Nanobody variants against the transcriptional antiterminator Rof

The target was Rof from the Bacteroidota/Chlorobiota group.

Target sequence: MSDSYRPIDCSLYDHYEAWATLRTVVHLEHVSEDGTPQASEGRIVDLFLRGKEEWLRLDDDTEVRLDRIRSARGIPDASSR

Starting nanobody, numbered sequentially rather than by an antibody scheme: QVQLVESGGGLVQAGGSLRLSCAASGATSSLSIMTWFRQAPGKEREFVAAVDLSYGSTTYLPSVKGRFTISRDNAKNTVYLQMSSLKPEDTAVYYCGGLGADPDNGGVLQLYWGQGTQVTVSS

In silico complex, binder last:
Amino acid sequence: MSDSYRPIDCSLYDHYEAWATLRTVVHLEHVSEDGTPQASEGRIVDLFLRGKEEWLRLDDDTEVRLDRIRSARGIPDASSR
Amino acid sequence: QVQLVESGGGLVQAGGSLRLSCAASGATSSLSIMTWFRQAPGKEREFVAAVDLSYGSTTYLPSVKGRFTISRDNAKNTVYLQMSSLKPEDTAVYYCGGLGADPDNGGVLQLYWGQGTQVTVSS
Repeated sequence: MSDSYRPIDCSLYDHYEAWATLRTVVHLEHVSEDGTPQASEGRIVDLFLRGKEEWLRLDDDTEVRLDRIRSARGIPDASSR
Repeated sequence: QVQLVESGGGLVQAGGSLRLSCAASGATSSLSIMTWFRQAPGKEREFVAAVDLSYGSTTYLPSVKGRFTISRDNAKNTVYLQMSSLKPEDTAVYYCGGLGADPDNGGVLQLYWGQGTQVTVSS
């Protein structure tokens, strides 16, 4: 059970927003609710609140709670959409 | 570990121009994006501009688009904010930000900040 939520730094949130606006393909290393490591890749298409929790959604509909992201980086992407 | 150092702030008349610099040092190859934020007295810090370090693409706060330009020195890990047509509402402390994986901390995502540089625009 995940009963703790720690909001991320507002400026970190704004960095994710910048990536979404730039339509950068990002590589995310994050953890699921039970602590299992996961990797996801895609363009951020939404940043939203679920209750008080901050989330992002990738273009494959993957949703990641922002406080669970461990690593994030932009990936060179030759395709343009 | 990355260190960010801003410079170029100061007092300028409305309509004037100012160029801010942000020099990154240390493990700078881990940075993915560099940004400028600003904070005016009594207000929350707000995003101003970003440059993606992989592609060089840029984005801006709508109220500064066309007046501010973020750019990157092709020889260095230095990012600039060229500010033109300055208005009193641009008065703020400007912070350089950087986001990347910290190799000294297991590659964990890290948000780095500079110390801030004051920009004051007189009417």

The structures were computed, and every effect on binding was predicted rather than measured.

The first mutant changed the nanobody's glycine 98 to serine and leucine 111 to tyrosine, both in CDR3. It came out behind the starting design in the prediction. Both substitutions added bulk and a hydroxyl, but neither design had a reliable placement on Rof, so contacts could not explain the difference. The start remained the reference.

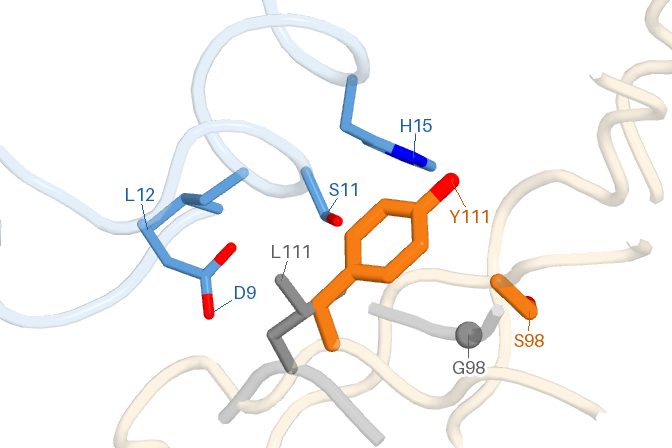
Glycine 98 to serine and leucine 111 to tyrosine, with old side chains gray, new ones orange, and Rof Asp9, Ser11, Leu12 and His15 blue. Here and below, any dashes link polar atoms that lie close in one sampled model; the description keeps to bonds found in a majority of the models.

Serine 32 to glycine, in CDR1, came out about level with the reference and was not kept. Removing the small polar side chain left the binding position as uncertain as before.

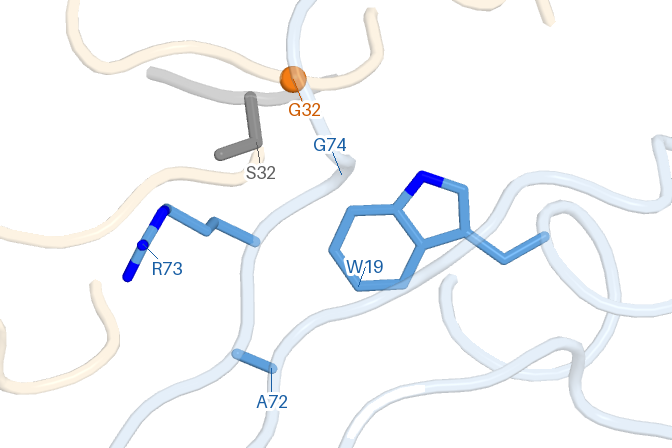
Serine 32 to glycine, with Rof Trp19, Ala72, Arg73 and Gly74.

Serine 32 to leucine, tyrosine 55 to glycine and glycine 107 to glutamate together fell behind. The substitutions spanned all three CDRs, and without a dependable model of the complex, none could be singled out.

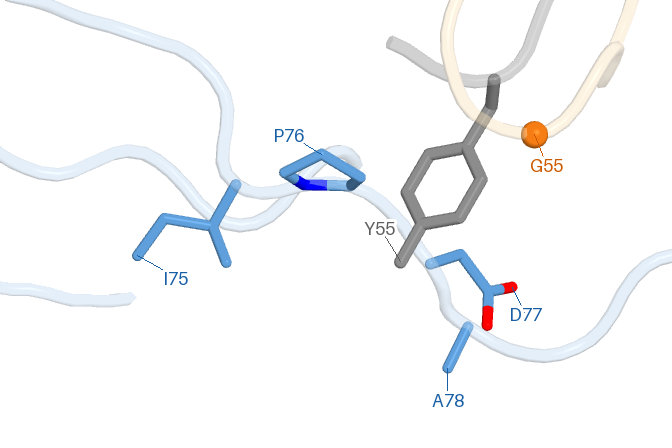
Tyrosine 55 to glycine, with Rof Ile75, Pro76, Asp77 and Ala78.

The prediction put aspartate 52 to valine, in CDR2, behind the reference. A carboxylate gave way to a branched hydrophobic group, but the interface remained too uncertain to show why that mattered.

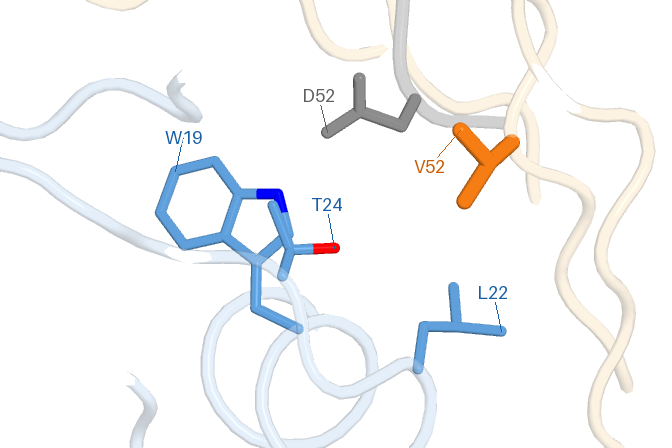
Aspartate 52 to valine, with Rof Trp19, Leu22 and Thr24.

Aspartate 52 to glutamine with threonine 59 to phenylalanine also came out behind. CDR2 lost a charge and gained an aromatic ring, again with no trustworthy contacts to interpret.

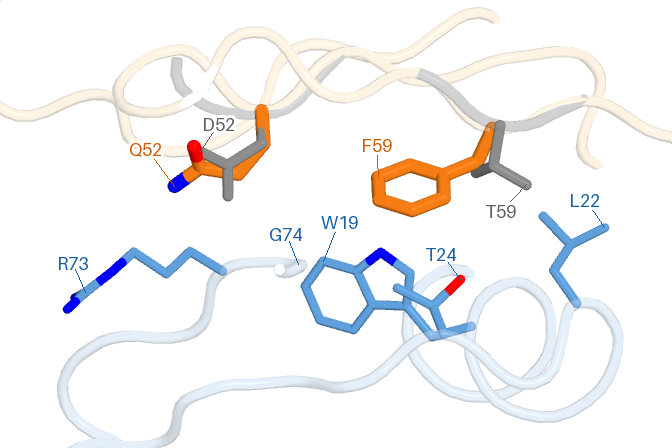
Aspartate 52 to glutamine and threonine 59 to phenylalanine, with the old binder overlaid on the new pose near Rof Trp19, Leu22 and Thr24.

Leucine 109 to serine, in CDR3, came out far ahead and became the reference. The nanobody now took up a defined position. Its Ser109 formed a backbone-to-backbone hydrogen bond with Rof Arg70, rested against Ser71 and hydrogen-bonded to the backbone of Ala72. These target residues lay in a strand, suggesting that pairing along its edge helped anchor CDR3.

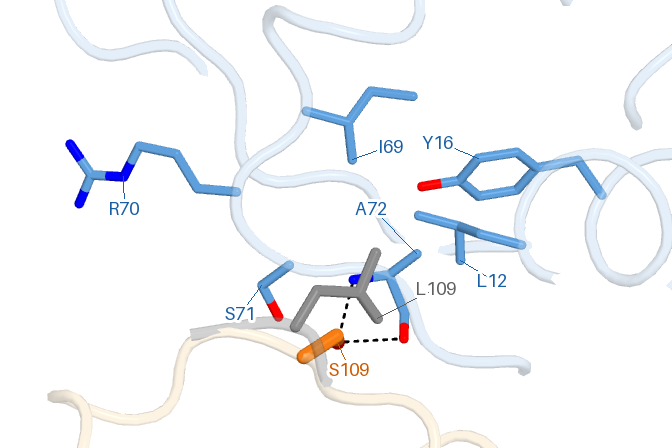
Leucine 109 to serine, with Rof Leu12, Arg70, Ser71 and Ala72.

A mutant combining alanine 50 to glutamate in CDR2 with glycine 98 to threonine and leucine 99 to tryptophan in CDR3 fell far behind. In the reference, Ala50 had grazed Rof Ala18, Gly98 had grazed Rof His15, and Leu99 had packed against the target's helical Leu12, His15 and Trp19. The mutant could not be placed reliably. All three replacements were larger, so crowding against the helix was plausible, though their effects were not separated.

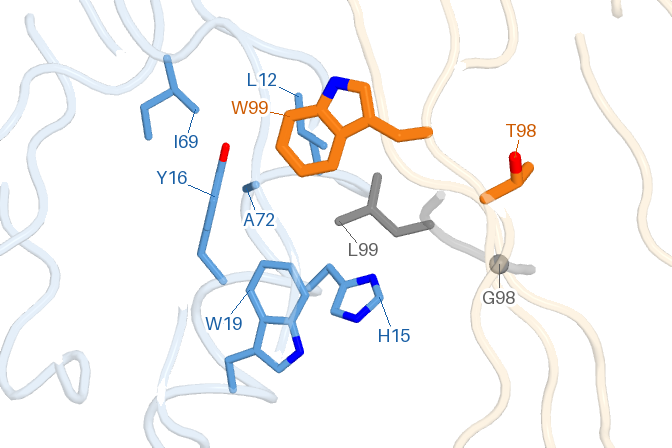
Glycine 98 to threonine and leucine 99 to tryptophan, with Rof Leu12, His15, Tyr16 and Trp19.

Isoleucine 33 to tryptophan in CDR1, paired with glycine 98 to glutamine, came out far behind in the prediction. Ile33 had leaned on Rof Trp19, with Gly98 just reaching Rof His15. No dependable arrangement remained, perhaps because one or both new side chains were too large for that space.

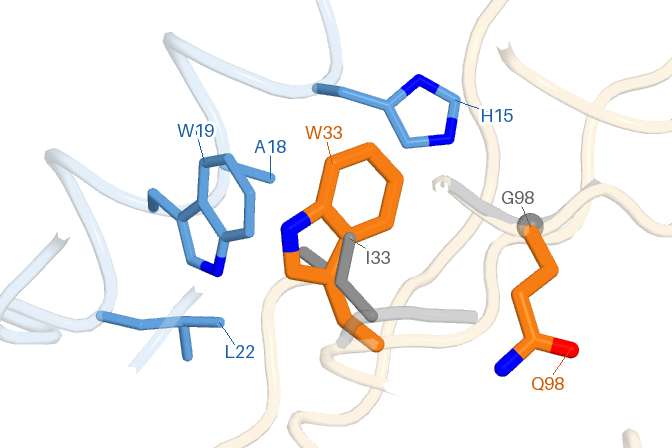
Isoleucine 33 to tryptophan and glycine 98 to glutamine, overlaid on the earlier design's pose with Rof His15, Ala18, Trp19 and Leu22.

The next mutant changed isoleucine 33 to methionine, alanine 101 to serine and serine 109 back to leucine. It came out ahead, and all three substitutions entered the reference. Where isoleucine had met only Rof Trp19, the longer, flexible methionine also reached His15 and Ala18. In CDR3, Ala101 had lacked a consistent partner, whereas Ser101 hydrogen-bonded to Rof Ser71 and the Ala72 backbone. Leu109 kept the backbone bond to Rof Arg70 and exchanged serine's other contacts for packing on Leu12 and Ala72. Leucine was thus compatible with this interface, possibly because Ser101 now supplied the bond to Ala72, but no single substitution could be credited.

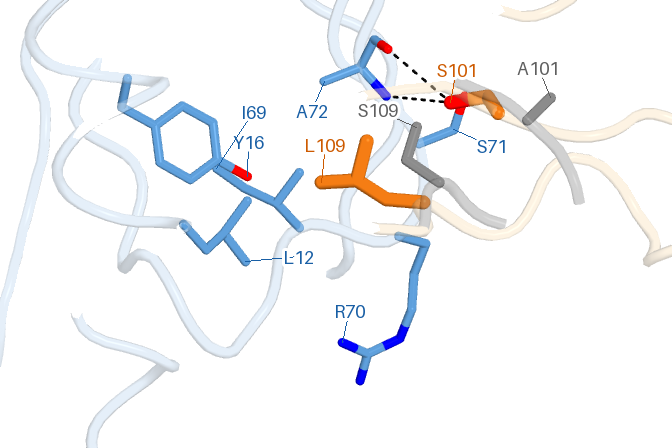
Serine 109 to leucine and alanine 101 to serine, with Rof Leu12, Arg70, Ser71 and Ala72.

Threonine 59 to serine with leucine 99 to tryptophan landed far behind the new reference. Thr59 had covered Rof Ala18 and Leu22, and Leu99 had lain against Rof Leu12, His15 and Trp19, whereas the mutant had no well-defined interface. Tryptophan at 99 had now accompanied two large setbacks, suggesting a poor fit, although losing threonine's methyl group could also have mattered.

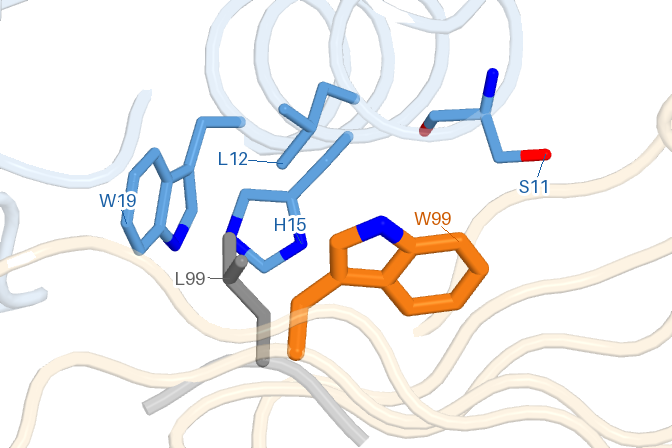
Leucine 99 to tryptophan, with Rof Ser11, Leu12, His15 and Trp19.

On its own, serine 54 to valine in CDR2 came out far behind. Ser54 had hydrogen-bonded to the backbone of Gly74 in a Rof loop, and with valine the nanobody's placement became uncertain. A small hydroxyl-bearing residue probably suited that backbone better than a branched hydrocarbon did.

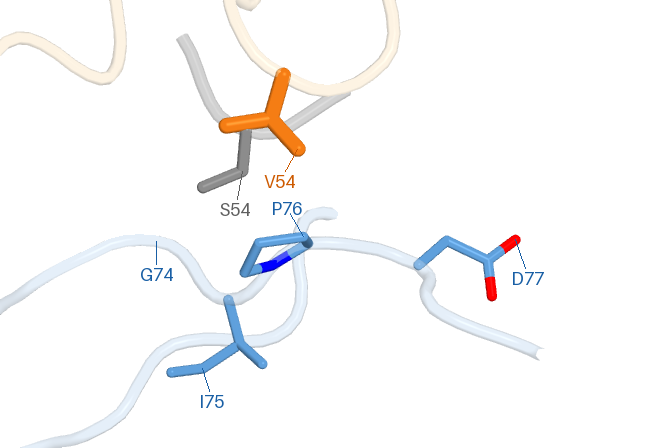
Serine 54 to valine, with Rof Gly74, Ile75, Pro76 and Asp77.

The prediction placed serine 32 to tryptophan with leucine 99 to valine far behind. Ser32 had sat against Rof Trp19 and Arg73, and Leu99 against the target helix, but no reliable contacts could be assigned to their replacements. Tryptophan may have overfilled the first site, or valine may have been too short for the second.

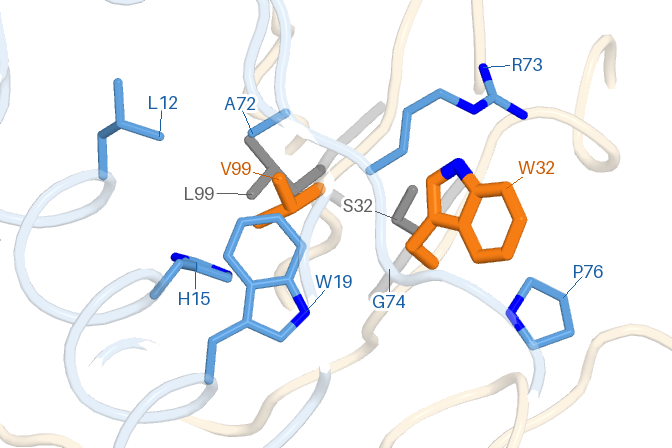
Serine 32 to tryptophan and leucine 99 to valine, with Rof Leu12, His15, Trp19 and Arg73.

Threonine 35 to valine in CDR1, together with serine 54 to glycine, also finished far behind. Thr35 had both packed against Rof His15 and hydrogen-bonded to it, while Ser54 had bonded to Rof Gly74. Each substitution removed a hydroxyl, and either loss might explain why the modeled complex became unreliable.

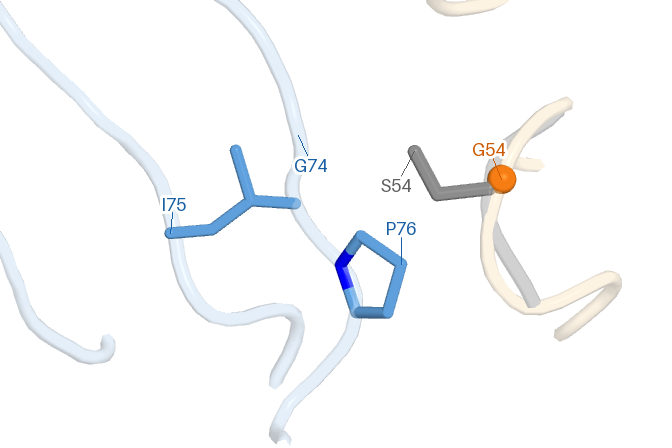
Serine 54 to glycine, overlaid on the earlier design's pose with Rof Gly74, Ile75 and Pro76.

Methionine 33 to serine came out far behind, leaving the reference unchanged. Packing across Rof His15, Ala18 and Trp19 dwindled to a light touch on His15, and the nanobody shifted. Its Phe37 left Rof Asp14, and its Asp52 and Ser54 lost their bonds to Rof Thr24 and Gly74. New hydrogen bonds from binder Ser32, Arg45 and Ser54 to the target's Ala72 backbone, Ser11 and Arg73, respectively, did not compensate. Hydrophobic packing at 33 appeared to hold the wider interface in register.

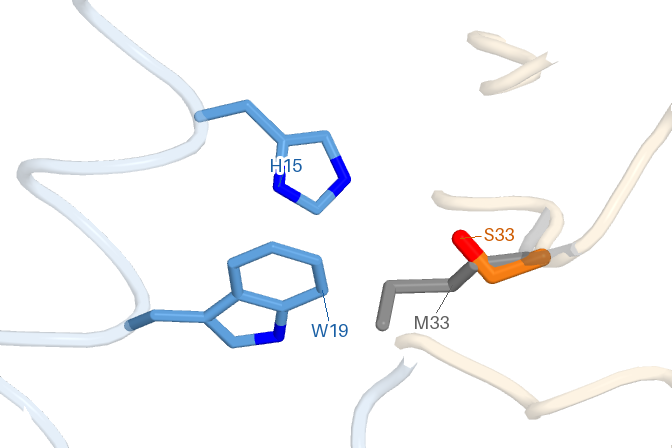
Methionine 33 to serine, with the old binder overlaid on the new pose beside Rof His15 and Trp19.

Tyrosine 55 to arginine with leucine 111 to isoleucine came out ahead in the prediction and became the reference. Tyr55 had packed against Rof Thr24, Pro76 and Asp77 and hydrogen-bonded to the Ile75 and Asp77 backbones, whereas Arg55 simply lay against Asp77. Ile111 retained leucine's contacts with Rof Ser11, Leu12 and His15. Elsewhere, binder Ser32 lost contact with Rof Arg73, Leu99 with Rof Leu12, and Ser54 lost its bond to Rof Gly74. These contacts did not explain the gain. Arginine's charge near the acidic Asp77, or a better fit of isoleucine, may have helped, but neither was tested alone.

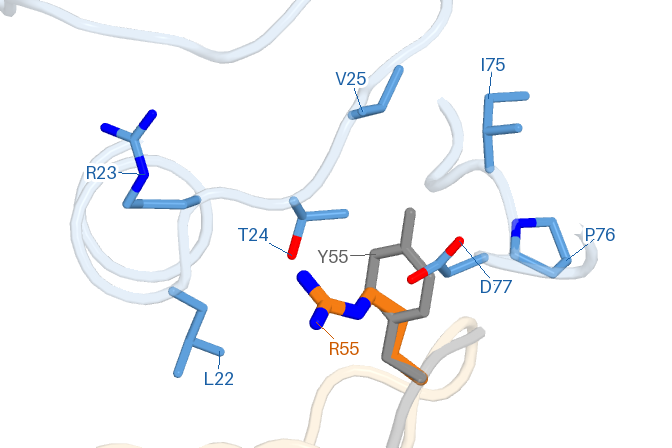
Tyrosine 55 to arginine, with Rof Thr24, Ile75, Pro76 and Asp77.

Serine 101 to proline, valine 108 to glutamate and isoleucine 111 to alanine, all in CDR3, together came out far behind. Ser101 had bonded to the Rof Ala72 backbone, Val108 had brushed Rof Arg70, and Ile111 had covered Rof Ser11, Leu12 and His15. The mutant had no settled position. Proline's inability to donate a hydrogen bond and alanine's short reach were plausible causes, though the added charge could not be excluded.

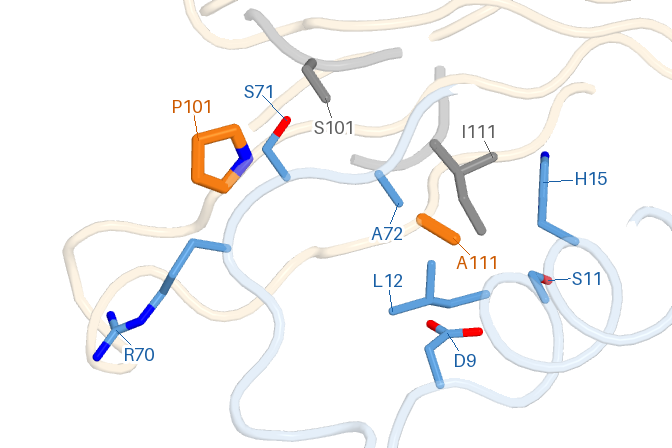
Serine 101 to proline and isoleucine 111 to alanine, with Rof Ser11, Leu12, His15 and Ala72.

The best design overall carried isoleucine 33 to methionine, tyrosine 55 to arginine, alanine 101 to serine and leucine 111 to isoleucine. It came out far ahead of the start in the prediction, with a confidently modeled interface.

Final sequence: QVQLVESGGGLVQAGGSLRLSCAASGATSSLSMMTWFRQAPGKEREFVAAVDLSRGSTTYLPSVKGRFTISRDNAKNTVYLQMSSLKPEDTAVYYCGGLGSDPDNGGVLQIYWGQGTQVTVSS

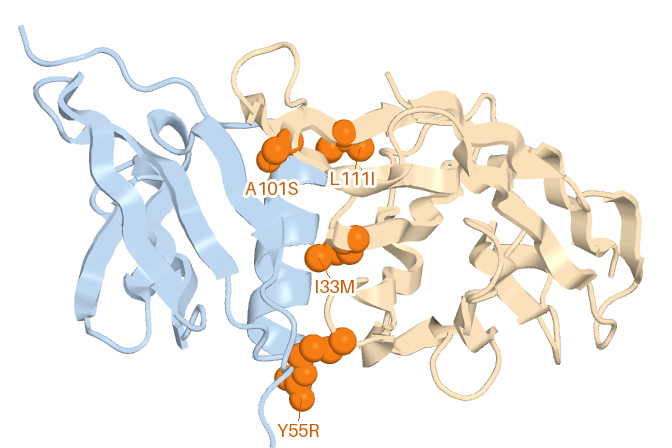
The whole final complex, with Rof pale blue, the nanobody pale orange and side chains differing from the start as orange spheres.

The predictions favored a binder that covered the Rof helix from Ser11 to Leu22 with medium-sized hydrophobic side chains: Met33 and Leu99 over the target's His15 and Trp19, and Ile111 over its Ser11, Leu12 and His15. The framework aromatics Phe37, Phe47 and Trp113 lined the end around Rof Ser11 and Asp14, while the smaller Ser32, Ser57 and Thr59 fitted around Rof Ala18, Trp19 and Leu22.

Around that core, they favored compact polar residues, with Thr35 bonding to Rof His15, Asp52 to Rof Thr24 and Ser101 to the Rof Ala72 backbone. Binder position 109 paired with the Rof Arg70 backbone as either serine or leucine, depending on the rest of the sequence. Ser54 and Arg55 faced the target loop from Gly74 to Asp77.

The clearest things to avoid, from single substitutions, were serine at binder position 33, valine at 54 and, in the starting background, valine at 52. Combined substitutions argued less directly against bulk at 32, 98 or 99, tryptophan at 33, losing the hydroxyl at 35, proline at 101 and alanine at 111.